The starting design was a 76-residue minibinder that laid its β-sheet against the strands and adjoining loops of a lipocalin-like domain-containing protein from Bacteroides. Every structure and binding outcome here was computed, not measured.

Target: MNTIKTLLLLSFSILLFNCSDEEDKKTEKEFIFSASELKQTEWEGEFLYLTNGEIDSKGSIKIVFYTEKKGVCEYKFDYHIDPETISFEYEISDKFMYIDGPLPIHGNWIQQKYNGNSLEIADSKAAFTNSRMIKLTRVN

Starting binder: QIVIEELSPEALQALVDEALPQEGRYVFFRPANAEEESEEELAARVRAAAAQVPGVKDVYLIRRRGRPNYALELAN

Predicted complex (target, then binder):
């Protein structure tokens, strides 16, 4: 009796089923952020002001999503002596995040990139004369 | 924030016509009196009106301060 041949055939069949299942899983660009995934996450990166698609000014930013509805950010541009800290509320609908808080972060933001390590959002005016982008890397 | 008083294809067309010369990709608005009907009924009315407007690629329901708002995605 050839037990080795039987085990190889069984293993091969399992691999074929697993490959089919993995083909149904999509790339990272199909992931849509959610408040349940963002809560209790910490992020750091860049806040960009763009004029006609070119970077006009850049600052550092840190964001903590404390809950599914509330967060805090700390940001600093060159004209700041100390970082500014602001609290905000947020609501996610599909690829959109509405941030209810003070400038500079308030408004409708649109997901550009989202995976376990990166989060990029742009405001609704990405094609307009003046726009904002936030590019973040996960810290925790 | 843009609030429209009458949800009609003509009102949505006006929003699109204002946005296209600026190369905007999205237009955000809220129908007045949105609270007077269910979100499902309102979304259906918004989609029906938007379907009659050239240049609208898609319609999204979004939240702003817990209230339904809408984003029209423009085809350019």
């Amino acid at each position: 009796m050839n037990t080795i041949k039987t085990l190889l055939l069984l293993s091969f069949s399992i691999l074929l089923f697993n490959c089919s299942d993995e083909e149904d899983k999509k790339t990272e660009k199909e992931f849509i952020f959610s408040a349940s995934e963002l809560k209790q996450t910490e992020w750091e990166g860049e806040f960009l002001y763009l004029t006609n698609g070119e970077i006009d000014s850049k600052g550092s930013i840190k964001i903590v999503f404390y809950t599914e509805k509330k967060g805090v950010c700390e940001y600093k541009f060159d004209y700041h002596i100390d970082p500014e800290t602001i609290s905000f509320e947020y609501e996610i609908s599909d690829k959109f995040m509405y941030i209810d808080g003070p400038l500079p972060i308030h408004g409708n933001w649109i997901q550009q990139k989202y995976n376990g390590n990166s989060l990029e959002i742009a405001d609704s005016k990405a094609a307009f004369t003046n726009s904002r982008m936030i590019k973040l890397t996960r810290v925790n | 924030q843009i609030v429209i008083e009458e949800l009609s294809p003509e009102a949505l067309q006006a929003l699109v016509d204002e946005a296209l010369p600026q190369e905007g990709r999205y237009v955000f608005f809220r129908p007045a009196n949105a609270e007077e009907e269910s979100e499902e009924e309102l979304a259906a009315r918004v989609r029906a009106a938007a379907a009659q407007v050239p240049g609208v690629k898609d319609v999204y329901l979004i939240r702003r301060r817990g209230r339904p708002n809408y984003a029209l995605e423009l085809a350019n």

Binder residues Y26, F28, Y60, I62 and A71 gathered around the target's F96, while binder residues 63 to 66 ran past target E91, S93, Y98 and D100. All mutations below were in the binder, and each variant was compared with the working design, meaning the best up to that point.

The first variant was R25I+I62H+R64V. R25 had no stable contact, I62 rested on target S93 and F96, and R64 hydrogen-bonded to target Y98. After these mutations, predicted affinity was about level with the start, which was kept. H62 reached target F96, Y98 and N108, hydrogen-bonding to the last, V64 only leaned on Y98, and I25 grazed target A126. One hydrogen bond may have compensated for the other.

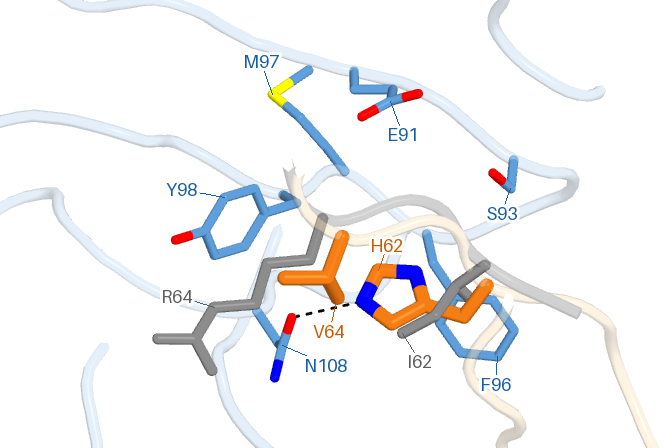
I62H and R64V near target F96, Y98 and N108, with old side chains gray, new ones orange and target residues blue. Only one of the repeated predictions is pictured each time, with dashes for its possible hydrogen bonds; the text counts only contacts that most of the models share.

E23Q+R64Q+R65L removed three charges. E23 brushed target A127 and F128, R64 bonded to target Y98, and R65 formed a salt bridge with target D100. With these introduced, the model showed far tighter binding, and this became the working design. Q64 lay against Y98 and hydrogen-bonded to target N108. L65 covered Y98 and D100 while keeping a backbone hydrogen bond to target E91, and Q23 stayed peripheral. An amide and a leucine may suit the surface around this aromatic ring better than two flexible arginines, though no mutation was isolated.

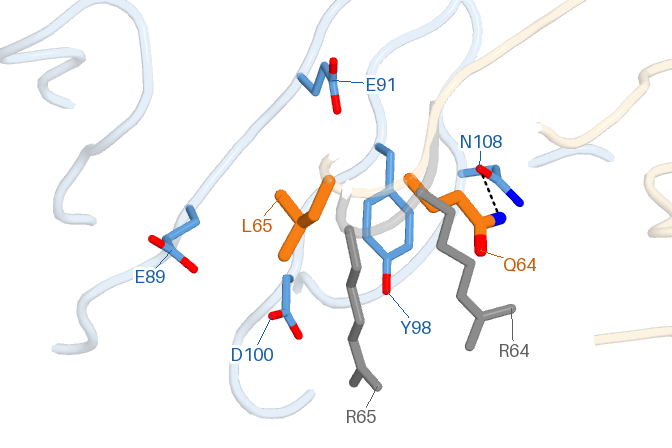
R65L and R64Q beside target E91, Y98, D100 and N108.

In G66I+E73K, the glycine had made a backbone hydrogen bond to target E91, and E73 had a salt bridge to target K95 in the working design. The pair sharply reduced predicted binding. No reliable pose emerged, so there were no new contacts to read. A lysine facing K95 should be repelled, and a β-branched isoleucine may not fit a loop shape that glycine allows.

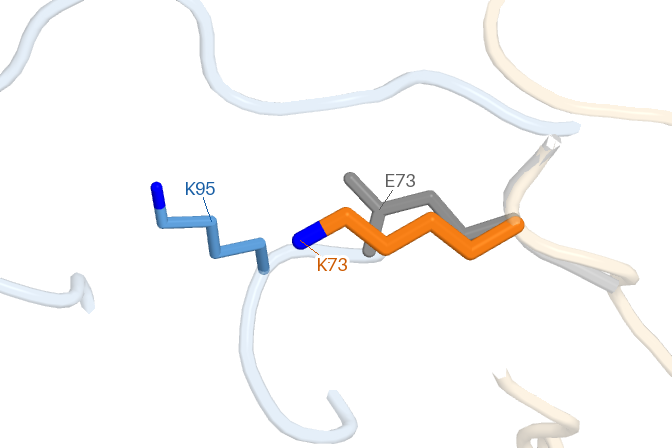
E73K beside target K95.

Y60M+E73K combined the same charge reversal with replacement of a tyrosine that lay across target D94, K95 and F96 and hydrogen-bonded to K95. The computed verdict was strongly unfavorable. Again the binder could not be placed with confidence. E73K was the shared suspect, but it was never tried alone, and losing the aromatic ring could also have mattered.

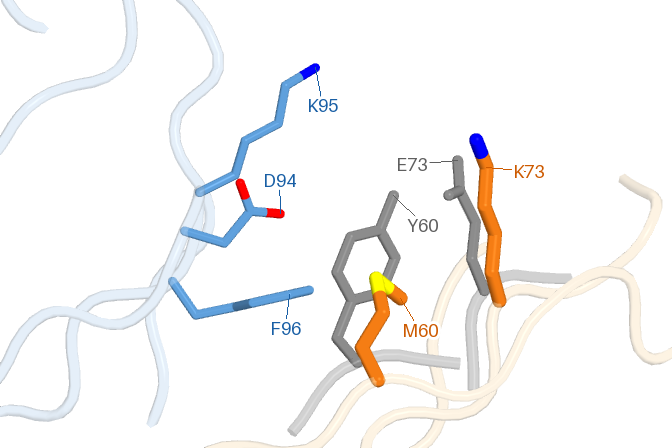
Y60M and E73K near target D94, K95 and F96.

F28I+Q64R changed a ring that touched target F96, N108, I110 and S124, along with the glutamine bonded to N108. Afterward, the binder showed a large loss in predicted affinity. I28 reached only N108, and R64 hydrogen-bonded to target Y98 instead of N108. Isoleucine probably could not span the hydrophobic patch, although the returning arginine may have shared the cost.

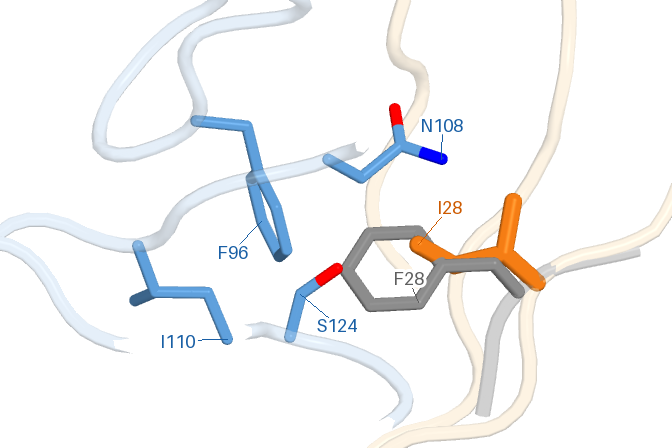
F28I among target F96, N108, I110 and S124.

F28S+L65I replaced that same ring and the leucine lying on target Y98 and D100. With both in place, the prediction was looser binding. S28 merely grazed target N108, and binder I62 came off target S93. I65 kept the leucine's contacts and added target E89, while binder Q22 gained a backbone hydrogen bond with target F128. Those additions apparently could not make up for the missing phenylalanine.

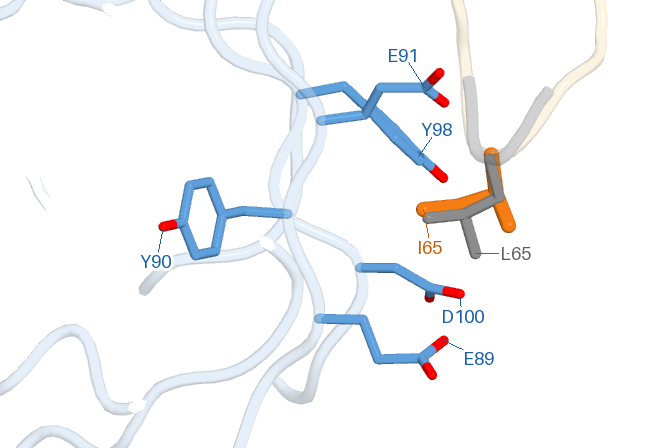
L65I near target E89, E91, Y98 and D100.

Q64I+L65Y altered both residues sitting on target Y98, of which Q64 also bonded to target N108. In this binder, the combination reduced modelled binding. Y65 gained a hydrogen bond to target D100, but I64 could offer none to N108, and binder R63 lost its packing against target E91. The missing amide or the bulkier ring could have been responsible.

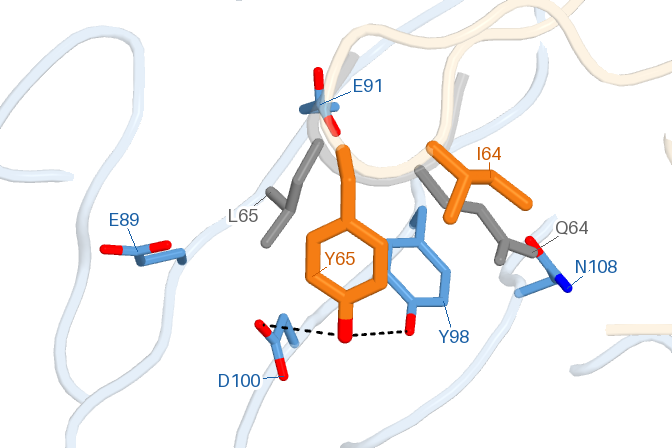
L65Y and Q64I beside target Y98, D100 and N108.

Q22W+Q64I+E73V changed a glutamine that skimmed target K125 and F128, plus the binder's partners for target N108 and K95. The predicted effect on binding was unfavorable. W22 made a backbone hydrogen bond to target T129, but I64 retained only target Y98, and V73 had no lasting contact. Binder Y26 also let go of K95, and R63 no longer packed against target E91. This suggested that E73 helped hold K95 where Y26 could reach it.

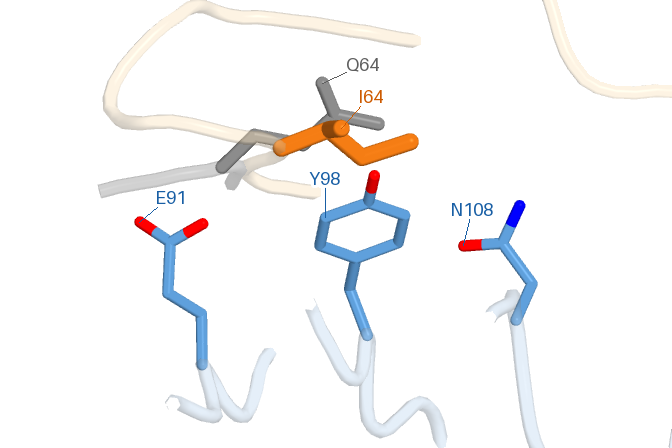
Q64I near target E91, Y98 and N108, with the old binder overlaid on the new pose.

Q22E+Y60R paired that lightly engaged glutamine with the tyrosine spanning target D94, K95 and F96. After the swap, predicted affinity fell below that of the working design. R60 formed a salt bridge with D94 and still touched F96 but lost K95, while E22 only brushed the target's 127 to 129 loop. A tyrosine ring is plausibly a better neighbor for lysine than another positive charge.

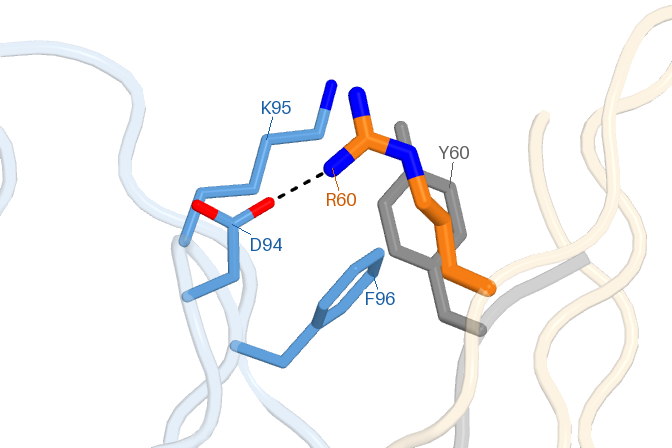
Y60R beside target D94, K95 and F96.

Q1D+P21R involved the N-terminus and the first helix, at positions with no steady hold on the target. Introducing them gave tighter predicted binding, and both were carried forward. Neither new residue engaged the target, although binder L65 picked up target E89. Removing a helical proline may have steadied the fold, but the contacts did not really explain the gain.

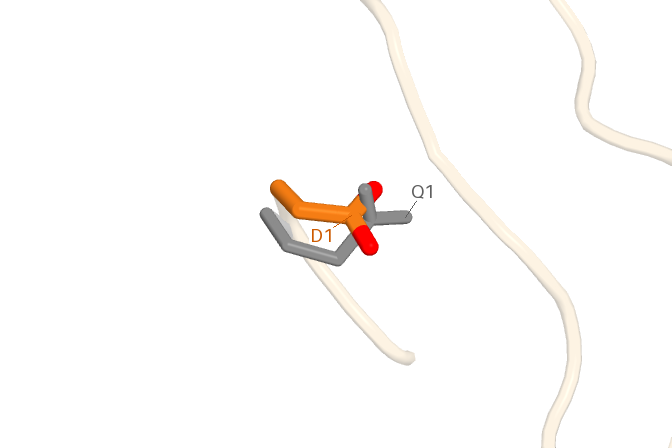
Q1D, with no target residue close enough to draw.

In Q22E+S38E+A49V, only Q22 had been at the interface, where it now touched target A127 and shared a backbone hydrogen bond with target F128. S38 sat in a loop and A49 in the second helix. The set left predicted binding essentially unaltered and was not adopted. None of the new residues held a contact, so the grip of Q22 on that loop was probably worth little.

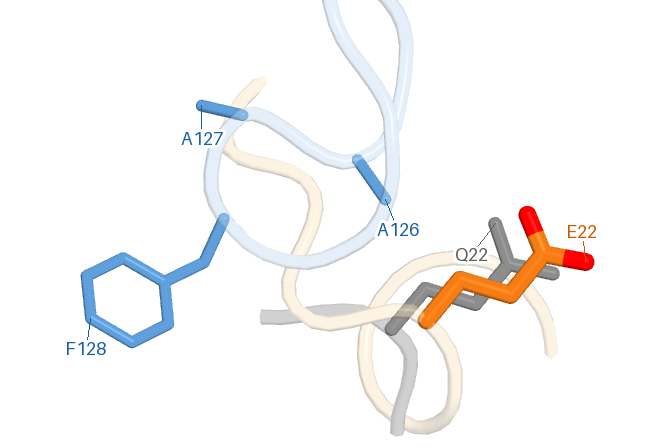
Q22E near target A126, A127 and F128.

G24S+L61P changed a loop glycine that grazed target A126 and a second-strand leucine that grazed target S93. The computed call was favorable, and this became the working design. S24 lightly touched target S124 and K125, P61 remained marginal, and binder R25 gained a backbone-to-backbone hydrogen bond with S124. Both mutations restrict backbone freedom, so either might have helped by settling the binder's shape.

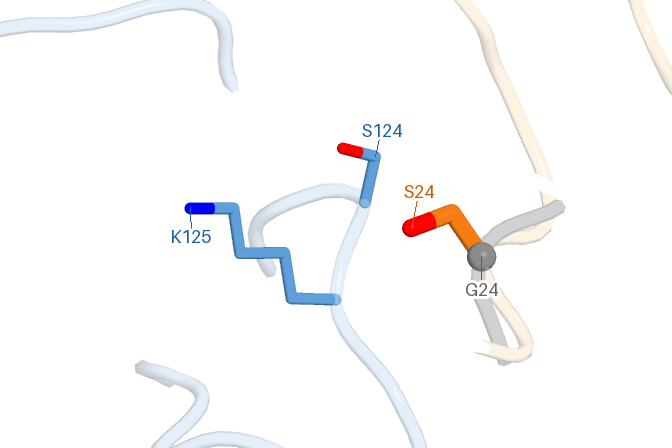
G24S beside target S124 and K125, with the old binder overlaid on the new pose.

Before Q22E+A75Q, Q22 only brushed target T129, and A75 had no regular partner. After the mutations, expected affinity was roughly at parity, so the working design stood. E22 formed a salt bridge with target K125, and Q75 stayed uninvolved. Salt bridges at an interface rim often add little, because water competes for both charges.

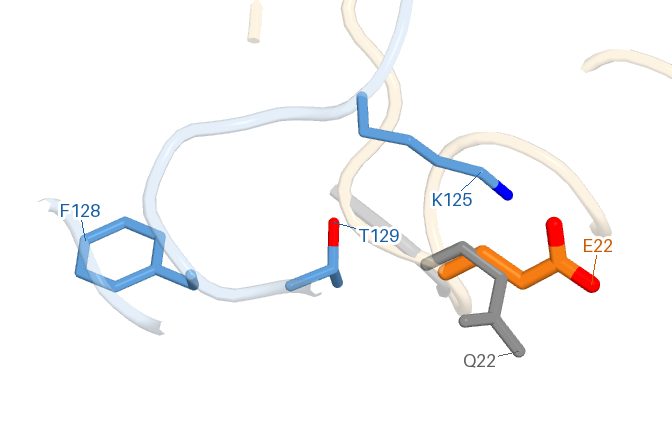
Q22E near target K125, F128 and T129.

Q23E+I62L replaced a glutamine now resting on target F128 and the isoleucine on target S93 and F96. With these introduced, modelled binding loosened. L62 kept both partners, but E23 only skimmed target K125, A126 and F128, and binder L65 lost target E89. A carboxylate may have been a poorer neighbor for the aromatic ring, though leucine's different shape could also have counted.

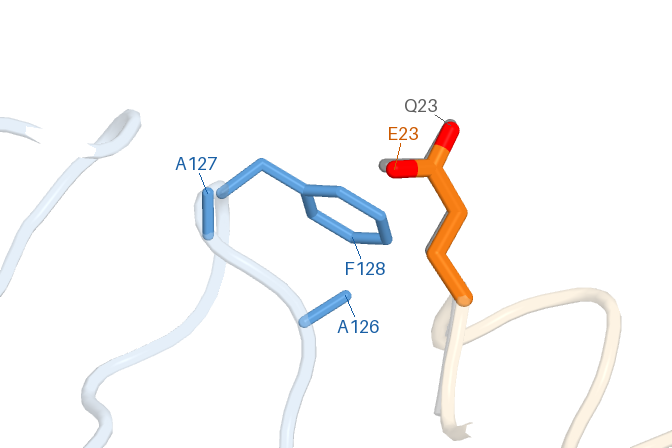
Q23E beside target A126, A127 and F128.

Y26L+F28T removed both interface rings from the first strand. Both lay on target F96 and I110, with Y26 also touching target S124 and hydrogen-bonding to target K95. The pair cut predicted binding heavily. L26 kept just F96 and S124, T28 scarcely reached target N108, and binder I62 and L65 lost target F96 and E89 respectively. A new hydrogen bond from binder S24 to the S124 backbone evidently did not offset the thinner hydrophobic center.

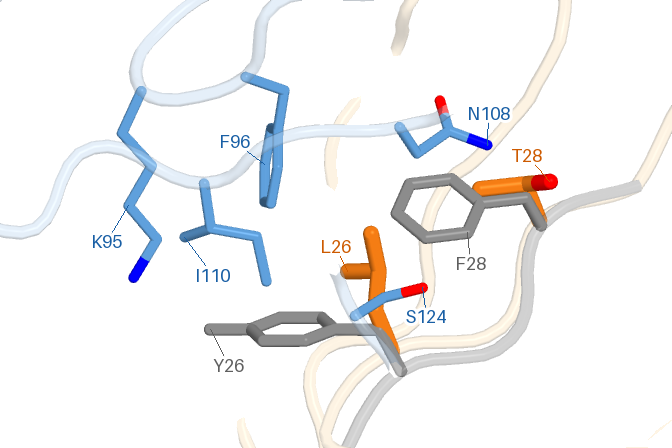
Y26L and F28T among target K95, F96, N108, I110 and S124.

D1Y+R25K changed the uninvolved N-terminal residue and an arginine that lay against target A126 while bonding through its backbone to target S124. The predicted effect was strongly unfavorable. K25 kept the backbone bond but lost A126, Y1 found no stable partner, and binder L65 slipped off target E89. These small contact changes did not account for so large a drop.

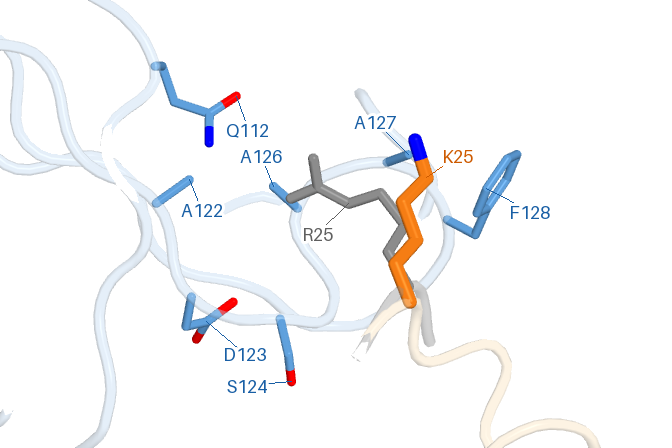
R25K near target D123, S124, A126 and F128.

The best design overall was therefore Q1D+P21R+E23Q+G24S+L61P+R64Q+R65L. It had a confidently modelled interface and was predicted to bind far better than the start.

Final binder: DIVIEELSPEALQALVDEALRQQSRYVFFRPANAEEESEEELAARVRAAAAQVPGVKDVYPIRQLGRPNYALELAN

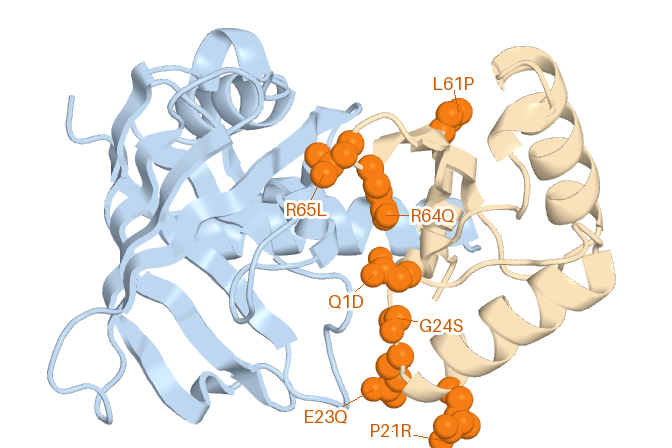
The whole final complex, with the target pale blue, the binder pale orange and side chains that differ from the start as orange spheres.

For this target, the predictions favored an aromatic and hydrophobic cluster around target F96, built from binder Y26, F28, Y60, I62 and A71, with acidic E73 facing target K95. Beside it, they favored a neutral amide at binder position 64 to reach target N108, leucine at 65 over target Y98, and backbone hydrogen bonds from binder R63, L65 and G66 to target S93 and E91. At the rim, the preferred design placed binder Q23 on target F128 and binder R25 along target S124 and A126.

The predictions argued against shrinking the rings at binder positions 26 and 28, replacing Y60, or removing the negative charge at 73, while an extra salt bridge at 22 brought no evident benefit. Because every variant combined mutations, each of these preferences remained an inference, best supported for aromatic F28, aromatic Y60 and acidic E73, where different variants agreed.